User: How can a nanobody grip a site that mixes hydrophobic side chains, exposed strand backbone and charges of both signs? The target is an antibiotic biosynthesis monooxygenase from Verrucomicrobiaceae.

Target sequence: MISLLITVEVDPTRVDEFIAYITEEAADARTKEPGCRRFEISQSIDTPNHFSLAEAYDDLEALEAHRNTPHFILFKERASNGLILNKTAILGNIIDS

Starting nanobody: QVQLQQSGGGLVQAGGSLRLSCAASGRTSSIYITGWFRQAPGKEREFVGGIGRIEDVETYADSVRGRFTISRDDAKATVYLQMNSLKPEDTAVYYCATSDSLNPTTRREDFSIWGQGTQVTVSS

Predicted structure:
Amino acid sequence: MISLLITVEVDPTRVDEFIAYITEEAADARTKEPGCRRFEISQSIDTPNHFSLAEAYDDLEALEAHRNTPHFILFKERASNGLILNKTAILGNIIDS
Amino acid sequence: QVQLQQSGGGLVQAGGSLRLSCAASGRTSSIYITGWFRQAPGKEREFVGGIGRIEDVETYADSVRGRFTISRDDAKATVYLQMNSLKPEDTAVYYCATSDSLNPTTRREDFSIWGQGTQVTVSS
């Protein structure tokens, strides 16, 4: 089982727009992808345009399937055009949960 | 069985722009990181920037941050290096390279497949 931990810095004028897009994407991932085990969205307590995404998948094949879903492709299109200013990502093996 | 074909490059005046292309063919599903390196005469090959397939995370060397931008076109299996505000110090042979590292890396040792190289010359 693998984790994908992401941090996102969003255009501070478009925060509500991002929340709408990412909450729809997260719901679709949890309900439509049998290989998606977690998709949790956190907003920074002190910096409202900063977010963390905690995702988990059965394996790399399940992550690849996620990347090819229509709902993820739609999210990528919506998040284009300067909405996301910075992003980090770490892929790991889940060794304790 | 991944092959990289580079295009672009050439001579440009200082302050100008160029776009380099790195087209992958073969078993491209094994590519997780595409990076750009450069080697000026008498210098060691240095990391310029890279893009990860997972989440499109971009990494840049400090010397090019804010001037160079990496993008990827999945349909064409091609990665681009947009070089703006070019300086004579940017003159080098530029190489694209790929890695099967799942997380971002800037280490030359982690890149196993290399393009043929393209010359970029920035005149003052």

Model: It has to cover nonpolar surface while giving the polar groups it buries a partner. Every structure and binding outcome here is a computed prediction, unsupported by experiment. Numbering runs sequentially along each chain and follows no antibody scheme.

At the start, the binder's CDR2 spans the target's helical L63, E64, R67 and K76 and its strand residues L4, I6 and K87 to A89. CDR3 meets target L60 and L91. Each design is made from, and compared with, the best so far, called the template.

User: What does R53Y do in CDR2?

Model: It is predicted to be neutral, so the template stays. Arginine forms a salt bridge with target E64 but sits beside the positive target R67. Tyrosine hydrogen-bonds to both and keeps the backbone bond to R67. Losing an attraction and a repulsion together may explain the even trade.

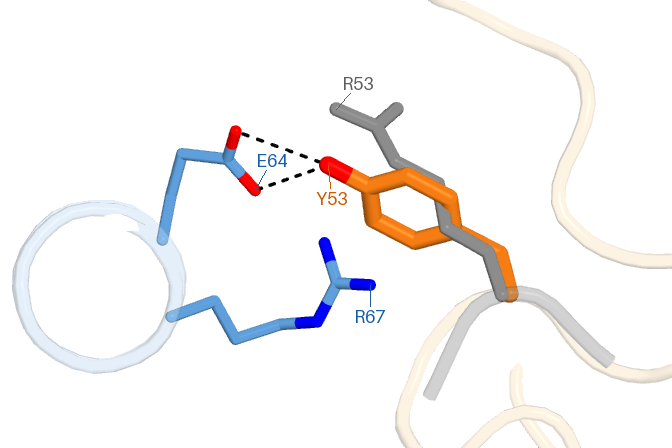
R53Y beside target E64 and R67, with the old side chain gray, the new one orange and target residues blue. These views use one predicted model apiece and draw its polar contacts as dashes; the text counts only contacts that most of the models share.

User: And N103D in CDR3?

Model: Predicted affinity is lower, and N103 stays. Asparagine rests against target L91 and hydrogen-bonds to its backbone, while the aspartate design has no reliable placement. Aspartate lacks the amide's hydrogen-bond donor, which may be what this strand needs.

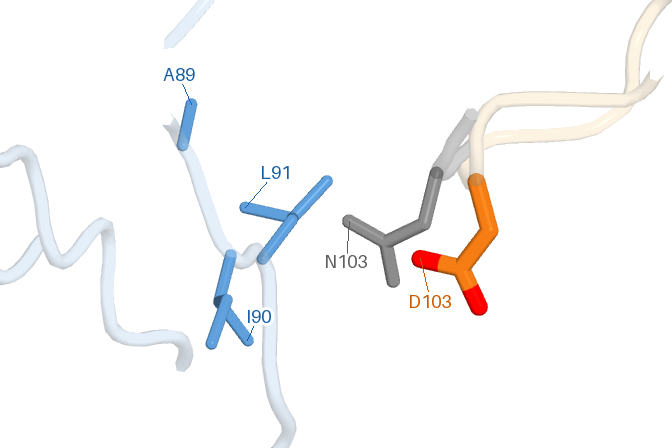
N103D with target A89, I90 and L91.

User: What about G52A in CDR2?

Model: It is predicted to bind better and becomes the template. Neither residue touches the target steadily, but binder E55 gains packing against target K87. Alanine restricts the backbone more than glycine, so it may steady the loop.

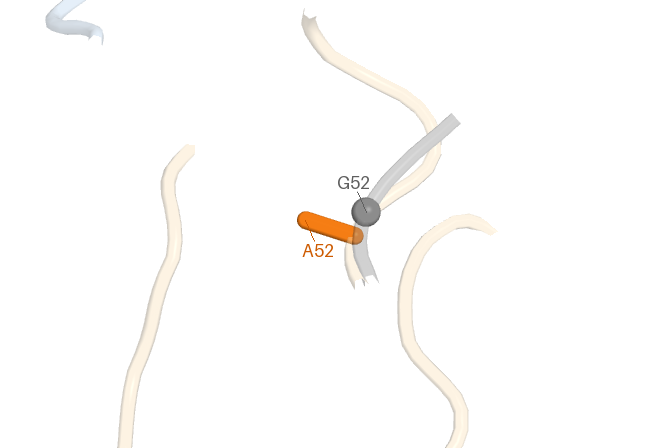
G52A, with no target residue close enough to draw.

User: How does N103D fare on this template?

Model: It is computed to be strongly unfavorable and is dropped. The hydrogen bond to the target L91 backbone disappears, aspartate only grazes that residue, and binder V57 loses contact with target T88. This again points to the missing donor.

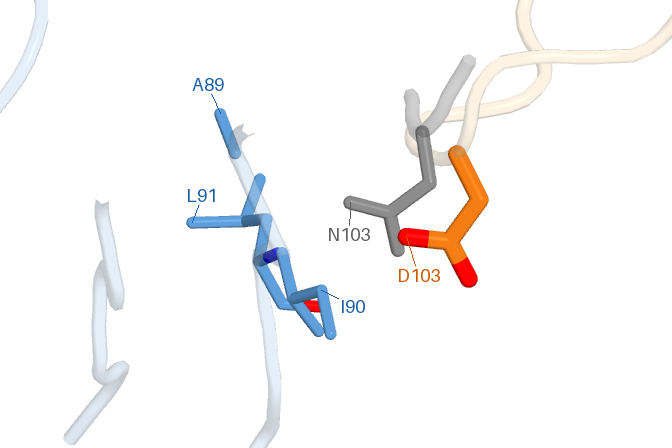
N103D near target A89, I90 and L91.

User: What happens with I54M in CDR2?

Model: This design is predicted to bind much more weakly, so I54 stays. Isoleucine lies against target L4, and methionine reaches target A89 and L91 as well. The added contacts do not explain the loss, though a longer, more flexible chain may fit the loop poorly.

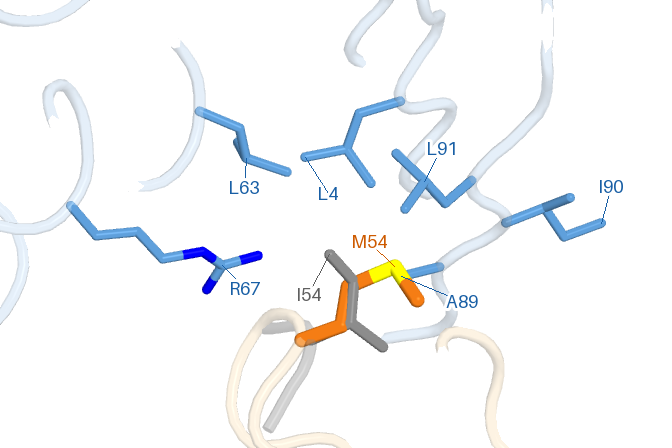
I54M among target L4, L63, R67, A89 and L91.

User: And N103L?

Model: Predicted affinity is far lower, and the template is unchanged. Where asparagine bonds to the target L91 backbone, leucine offers similar size but no polar group, and the design finds no dependable binding position. Hydrophobic bulk apparently cannot replace the amide.

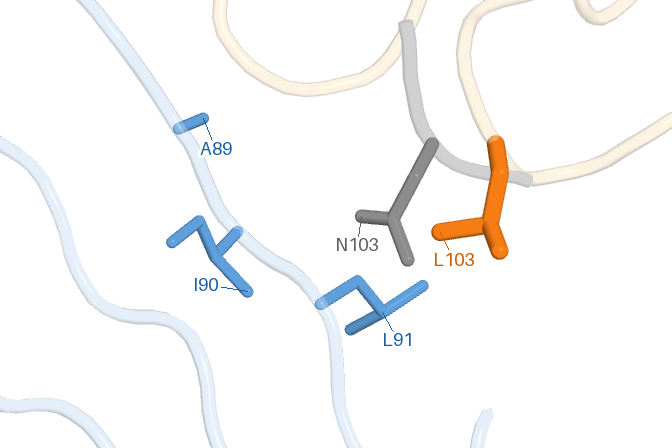
N103L alongside target A89, I90 and L91.

User: What does D56I do in CDR2?

Model: It is predicted to be highly deleterious and is not kept. D56 forms a salt bridge with K76 on a target helix, which isoleucine cannot do. The mutant's placement is uncertain, but the result suggests that this charge pair helps anchor the loop.

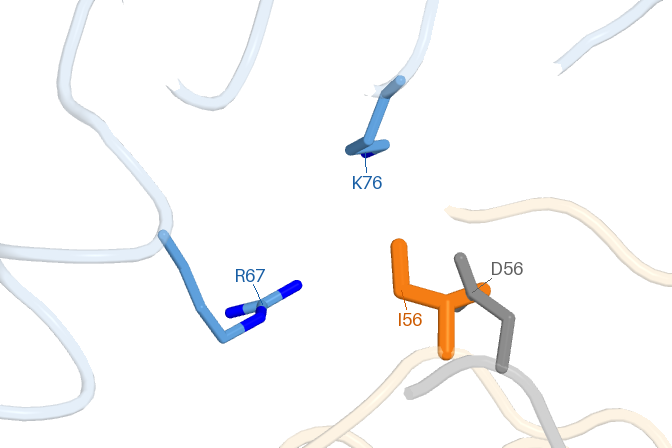
D56I with target R67 and K76.

User: How about R53K?

Model: Predicted affinity is about the same, so the template stands. Lysine keeps the salt bridge to target E64 and the like charge near target R67, trading the backbone hydrogen bond to R67 for packing. Either positive side chain seems to strike a similar balance.

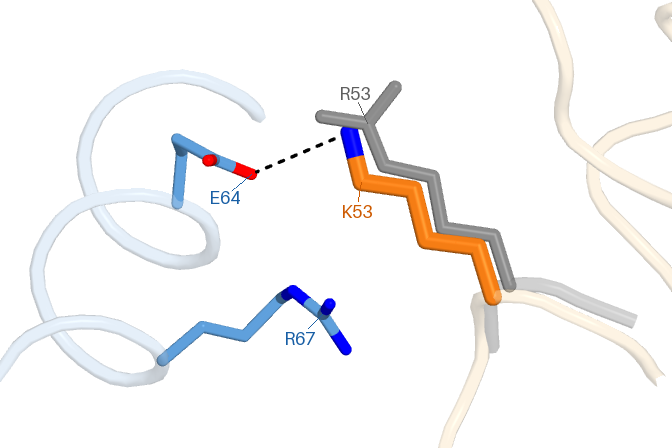
R53K next to target E64 and R67.

User: What comes of E58T+S101R+R108A?

Model: The combination is predicted to be neutral and is not carried forward. Binder position 58 is in CDR2, and 101 and 108 are in CDR3. None holds a lasting target contact before or after, which may be why the charge changes are tolerated together.

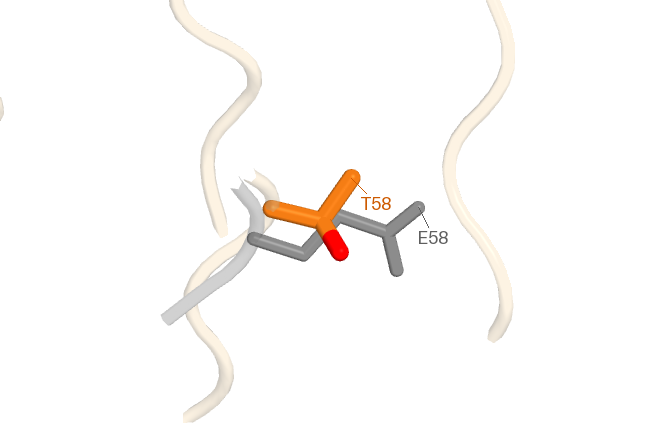
E58T, with no target residue near enough to show.

User: And E55Q in the binder's CDR2?

Model: It is predicted to bind about equally well, and glutamate stays. Glutamine keeps the backbone hydrogen bond to target K87, but sheds both the salt bridge to K87 and the like-charge encounter with the target's own E55. Its packing shifts from target L4, I6, K87 and A89 to A89 and L91.

Binder I54 also moves from target L4 toward L63, E64 and R67, and binder L102 loses target L91. These gains and losses plausibly cancel.

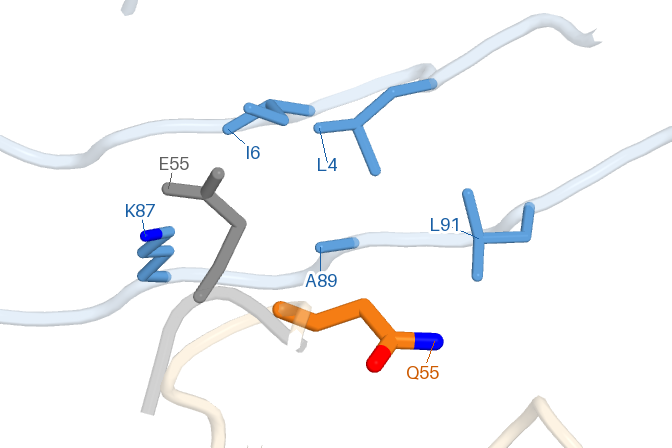
E55Q among target L4, I6, K87, A89 and L91.

User: What about R53Y+E58L+S101R?

Model: This design is predicted to bind more tightly, and all three mutations enter the template. Y53 retains the backbone bond to target R67, without arginine's repulsion there or its salt bridge to target E64. L58 and R101 make no persistent contact.

Elsewhere, binder E55 loses packing against target K87, and the binder's framework R72 comes near the like-charged target K76. The contacts do not explain the gain, and no single mutation can take the credit.

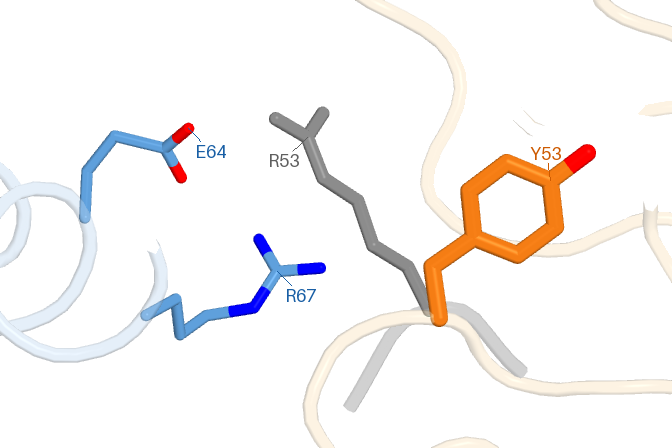
R53Y with target E64 and R67.

User: What does I33T do in CDR1?

Model: It is computed to be favorable and joins the template. Neither side chain engages the target steadily. However, binder Y53 now hydrogen-bonds to target E64 and R67 and lies against R67, while binder R72 is no longer close to target K76. The smaller, polar threonine may act indirectly by letting CDR2 settle differently.

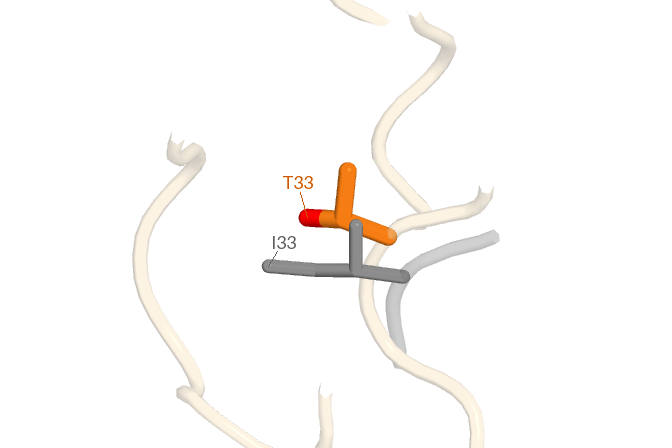
I33T, with no target residue within drawing range.

User: How does Y53F+N103R+P104V fare?

Model: It is predicted to bind far worse and is set aside. No trustworthy bound arrangement emerges. Phenylalanine lacks the hydroxyl that bonds to target E64 and R67, arginine replaces the amide at target L91, and valine replaces a rigid CDR3 proline that brushes target A89. Any of these could contribute.

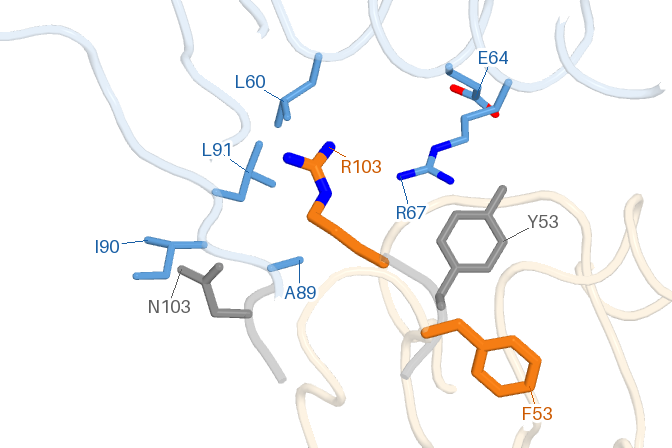
Y53F and N103R with target L60, E64, R67, A89 and L91.

User: And Y53K+E55V+V57Q, all in CDR2?

Model: Predicted affinity is much lower, so the template holds. K53 keeps only tyrosine's backbone bond to target R67. V55 keeps the backbone bond to target K87 and touches target L4, A89 and L91, but loses the K87 salt bridge and the contact with target I6.

Q57 still meets target T88 and adds hydrogen bonds to the backbone of target K87 and A89. Binder I54 and D56 gain contacts too. The additions apparently fail to compensate, though this design cannot apportion the blame.

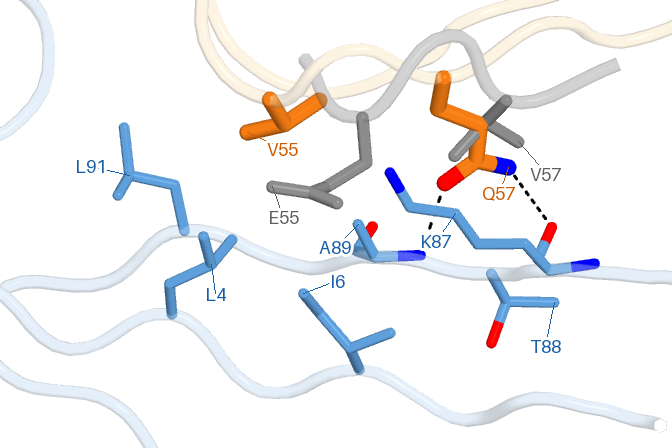
E55V and V57Q among target L4, I6, K87, T88, A89 and L91.

User: What happens with I54R?

Model: It is computed to be very unfavorable and is discarded. In this template, isoleucine only skims target L4, L63 and A89. Arginine forms a salt bridge with target E64 and lies against the like-charged target R67, with a backbone hydrogen bond to it. Meanwhile binder Y53 loses its side-chain bonds to both and its packing against R67, so arginine seems to compete with its neighbor.

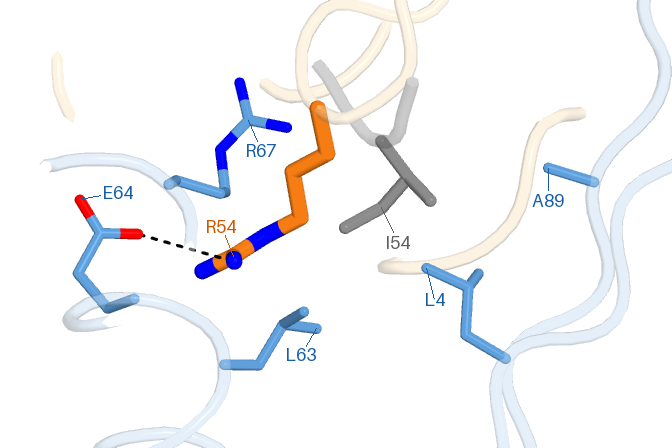
I54R amid target L4, L63, E64, R67 and A89.

User: What about V57W?

Model: The design is predicted to bind much more weakly, and valine stays. V57 sits against T88 on the target strand, whereas the tryptophan design cannot be placed with confidence. The large ring may be hard to accommodate there.

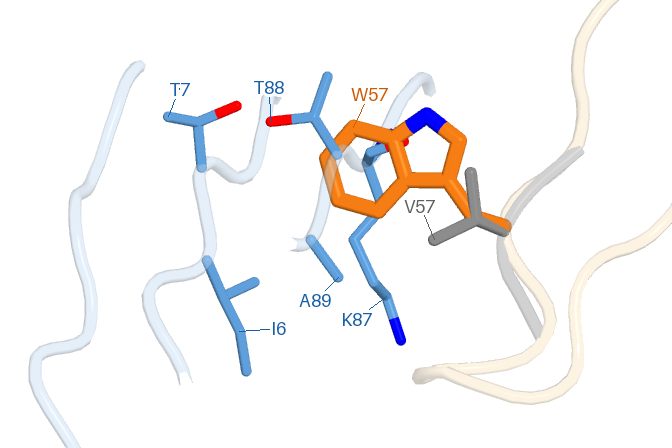
V57W laid onto the earlier design's pose, with target I6, T7, K87, T88 and A89.

User: And V57Q alone?

Model: It is predicted to be strongly deleterious and is not adopted. Glutamine preserves the contact with target T88 and adds packing and a hydrogen bond to the backbone at target A89, so the contacts leave the loss unexplained. Taken with tryptophan, it suggests a preference for compact, beta-branched valine.

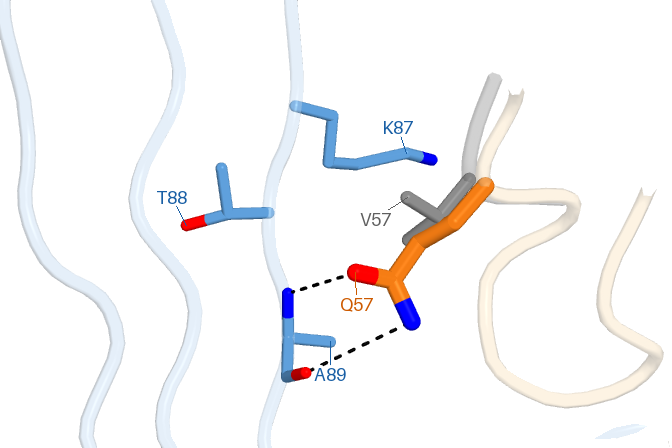
V57Q beside target K87, T88 and A89.

User: What does L58I+L102I+N103D do?

Model: Its predicted affinity is far lower, leaving the template as it is. Binder position 58 still has no steady contact. L102's packing against target L91 gives way to I102's glancing contact with target L60 and L91, and D103 loses the bond to the L91 backbone. N103D is a likely contributor given its results alone, but the other mutations may matter too.

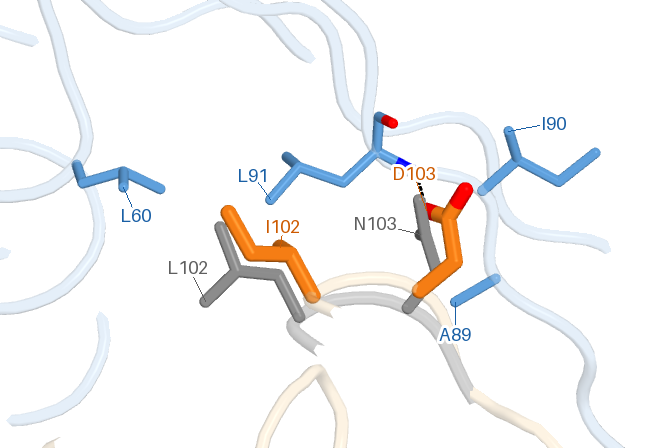
N103D and L102I with target L60, A89, I90 and L91.

User: How about N103W?

Model: It is predicted to bind far worse, and asparagine is retained. The design has no well-defined bound position. Tryptophan can donate a hydrogen bond, but its bulky ring probably cannot present that donor to the target L91 backbone as asparagine does.

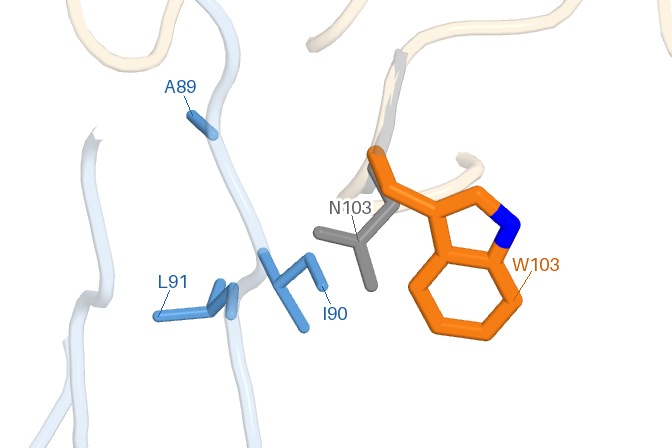
N103W by target A89, I90 and L91.

User: Which design is best overall?

Model: The one carrying I33T+G52A+R53Y+E58L+S101R. It is predicted to bind far better than the start, with a confidently modelled interface. Of its mutated residues, only Y53 contacts the target steadily.

Final sequence: QVQLQQSGGGLVQAGGSLRLSCAASGRTSSIYTTGWFRQAPGKEREFVGGIAYIEDVLTYADSVRGRFTISRDDAKATVYLQMNSLKPEDTAVYYCATSDRLNPTTRREDFSIWGQGTQVTVSS

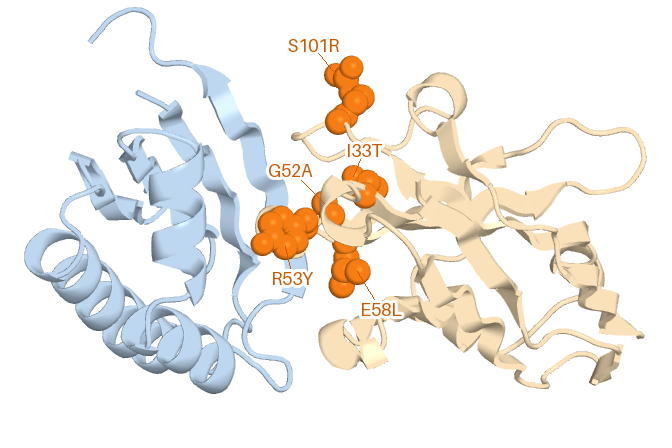
The whole final complex, with the target pale blue, the binder pale orange and side chains that differ from the start as orange spheres.

User: So what does this target want from a binder?

Model: Along the target strand, the predictions favor a small amide at binder position 103 to bond with the backbone of target L91, leucine at 102 against that same residue, and compact valine at 57 against target T88. Binder position 55 supplies a backbone bond to target K87, with glutamate and glutamine about equally suitable.

At the helices, they favor acidic D56 opposite target K76, and a residue at 53 that can engage target E64 and R67. Tyrosine does so without adding positive charge, although on its own it is predicted to be neutral. Away from direct contact, binder A52 and T33 are favored, possibly for shaping the loops.

The predictions argue against lengthening I54 to methionine or arginine, enlarging V57 to glutamine or tryptophan, exchanging D56 for isoleucine, or replacing N103 with an acidic, hydrophobic or bulky residue. Extra contacts alone are a poor guide, since several designs that add them have much lower predicted affinity.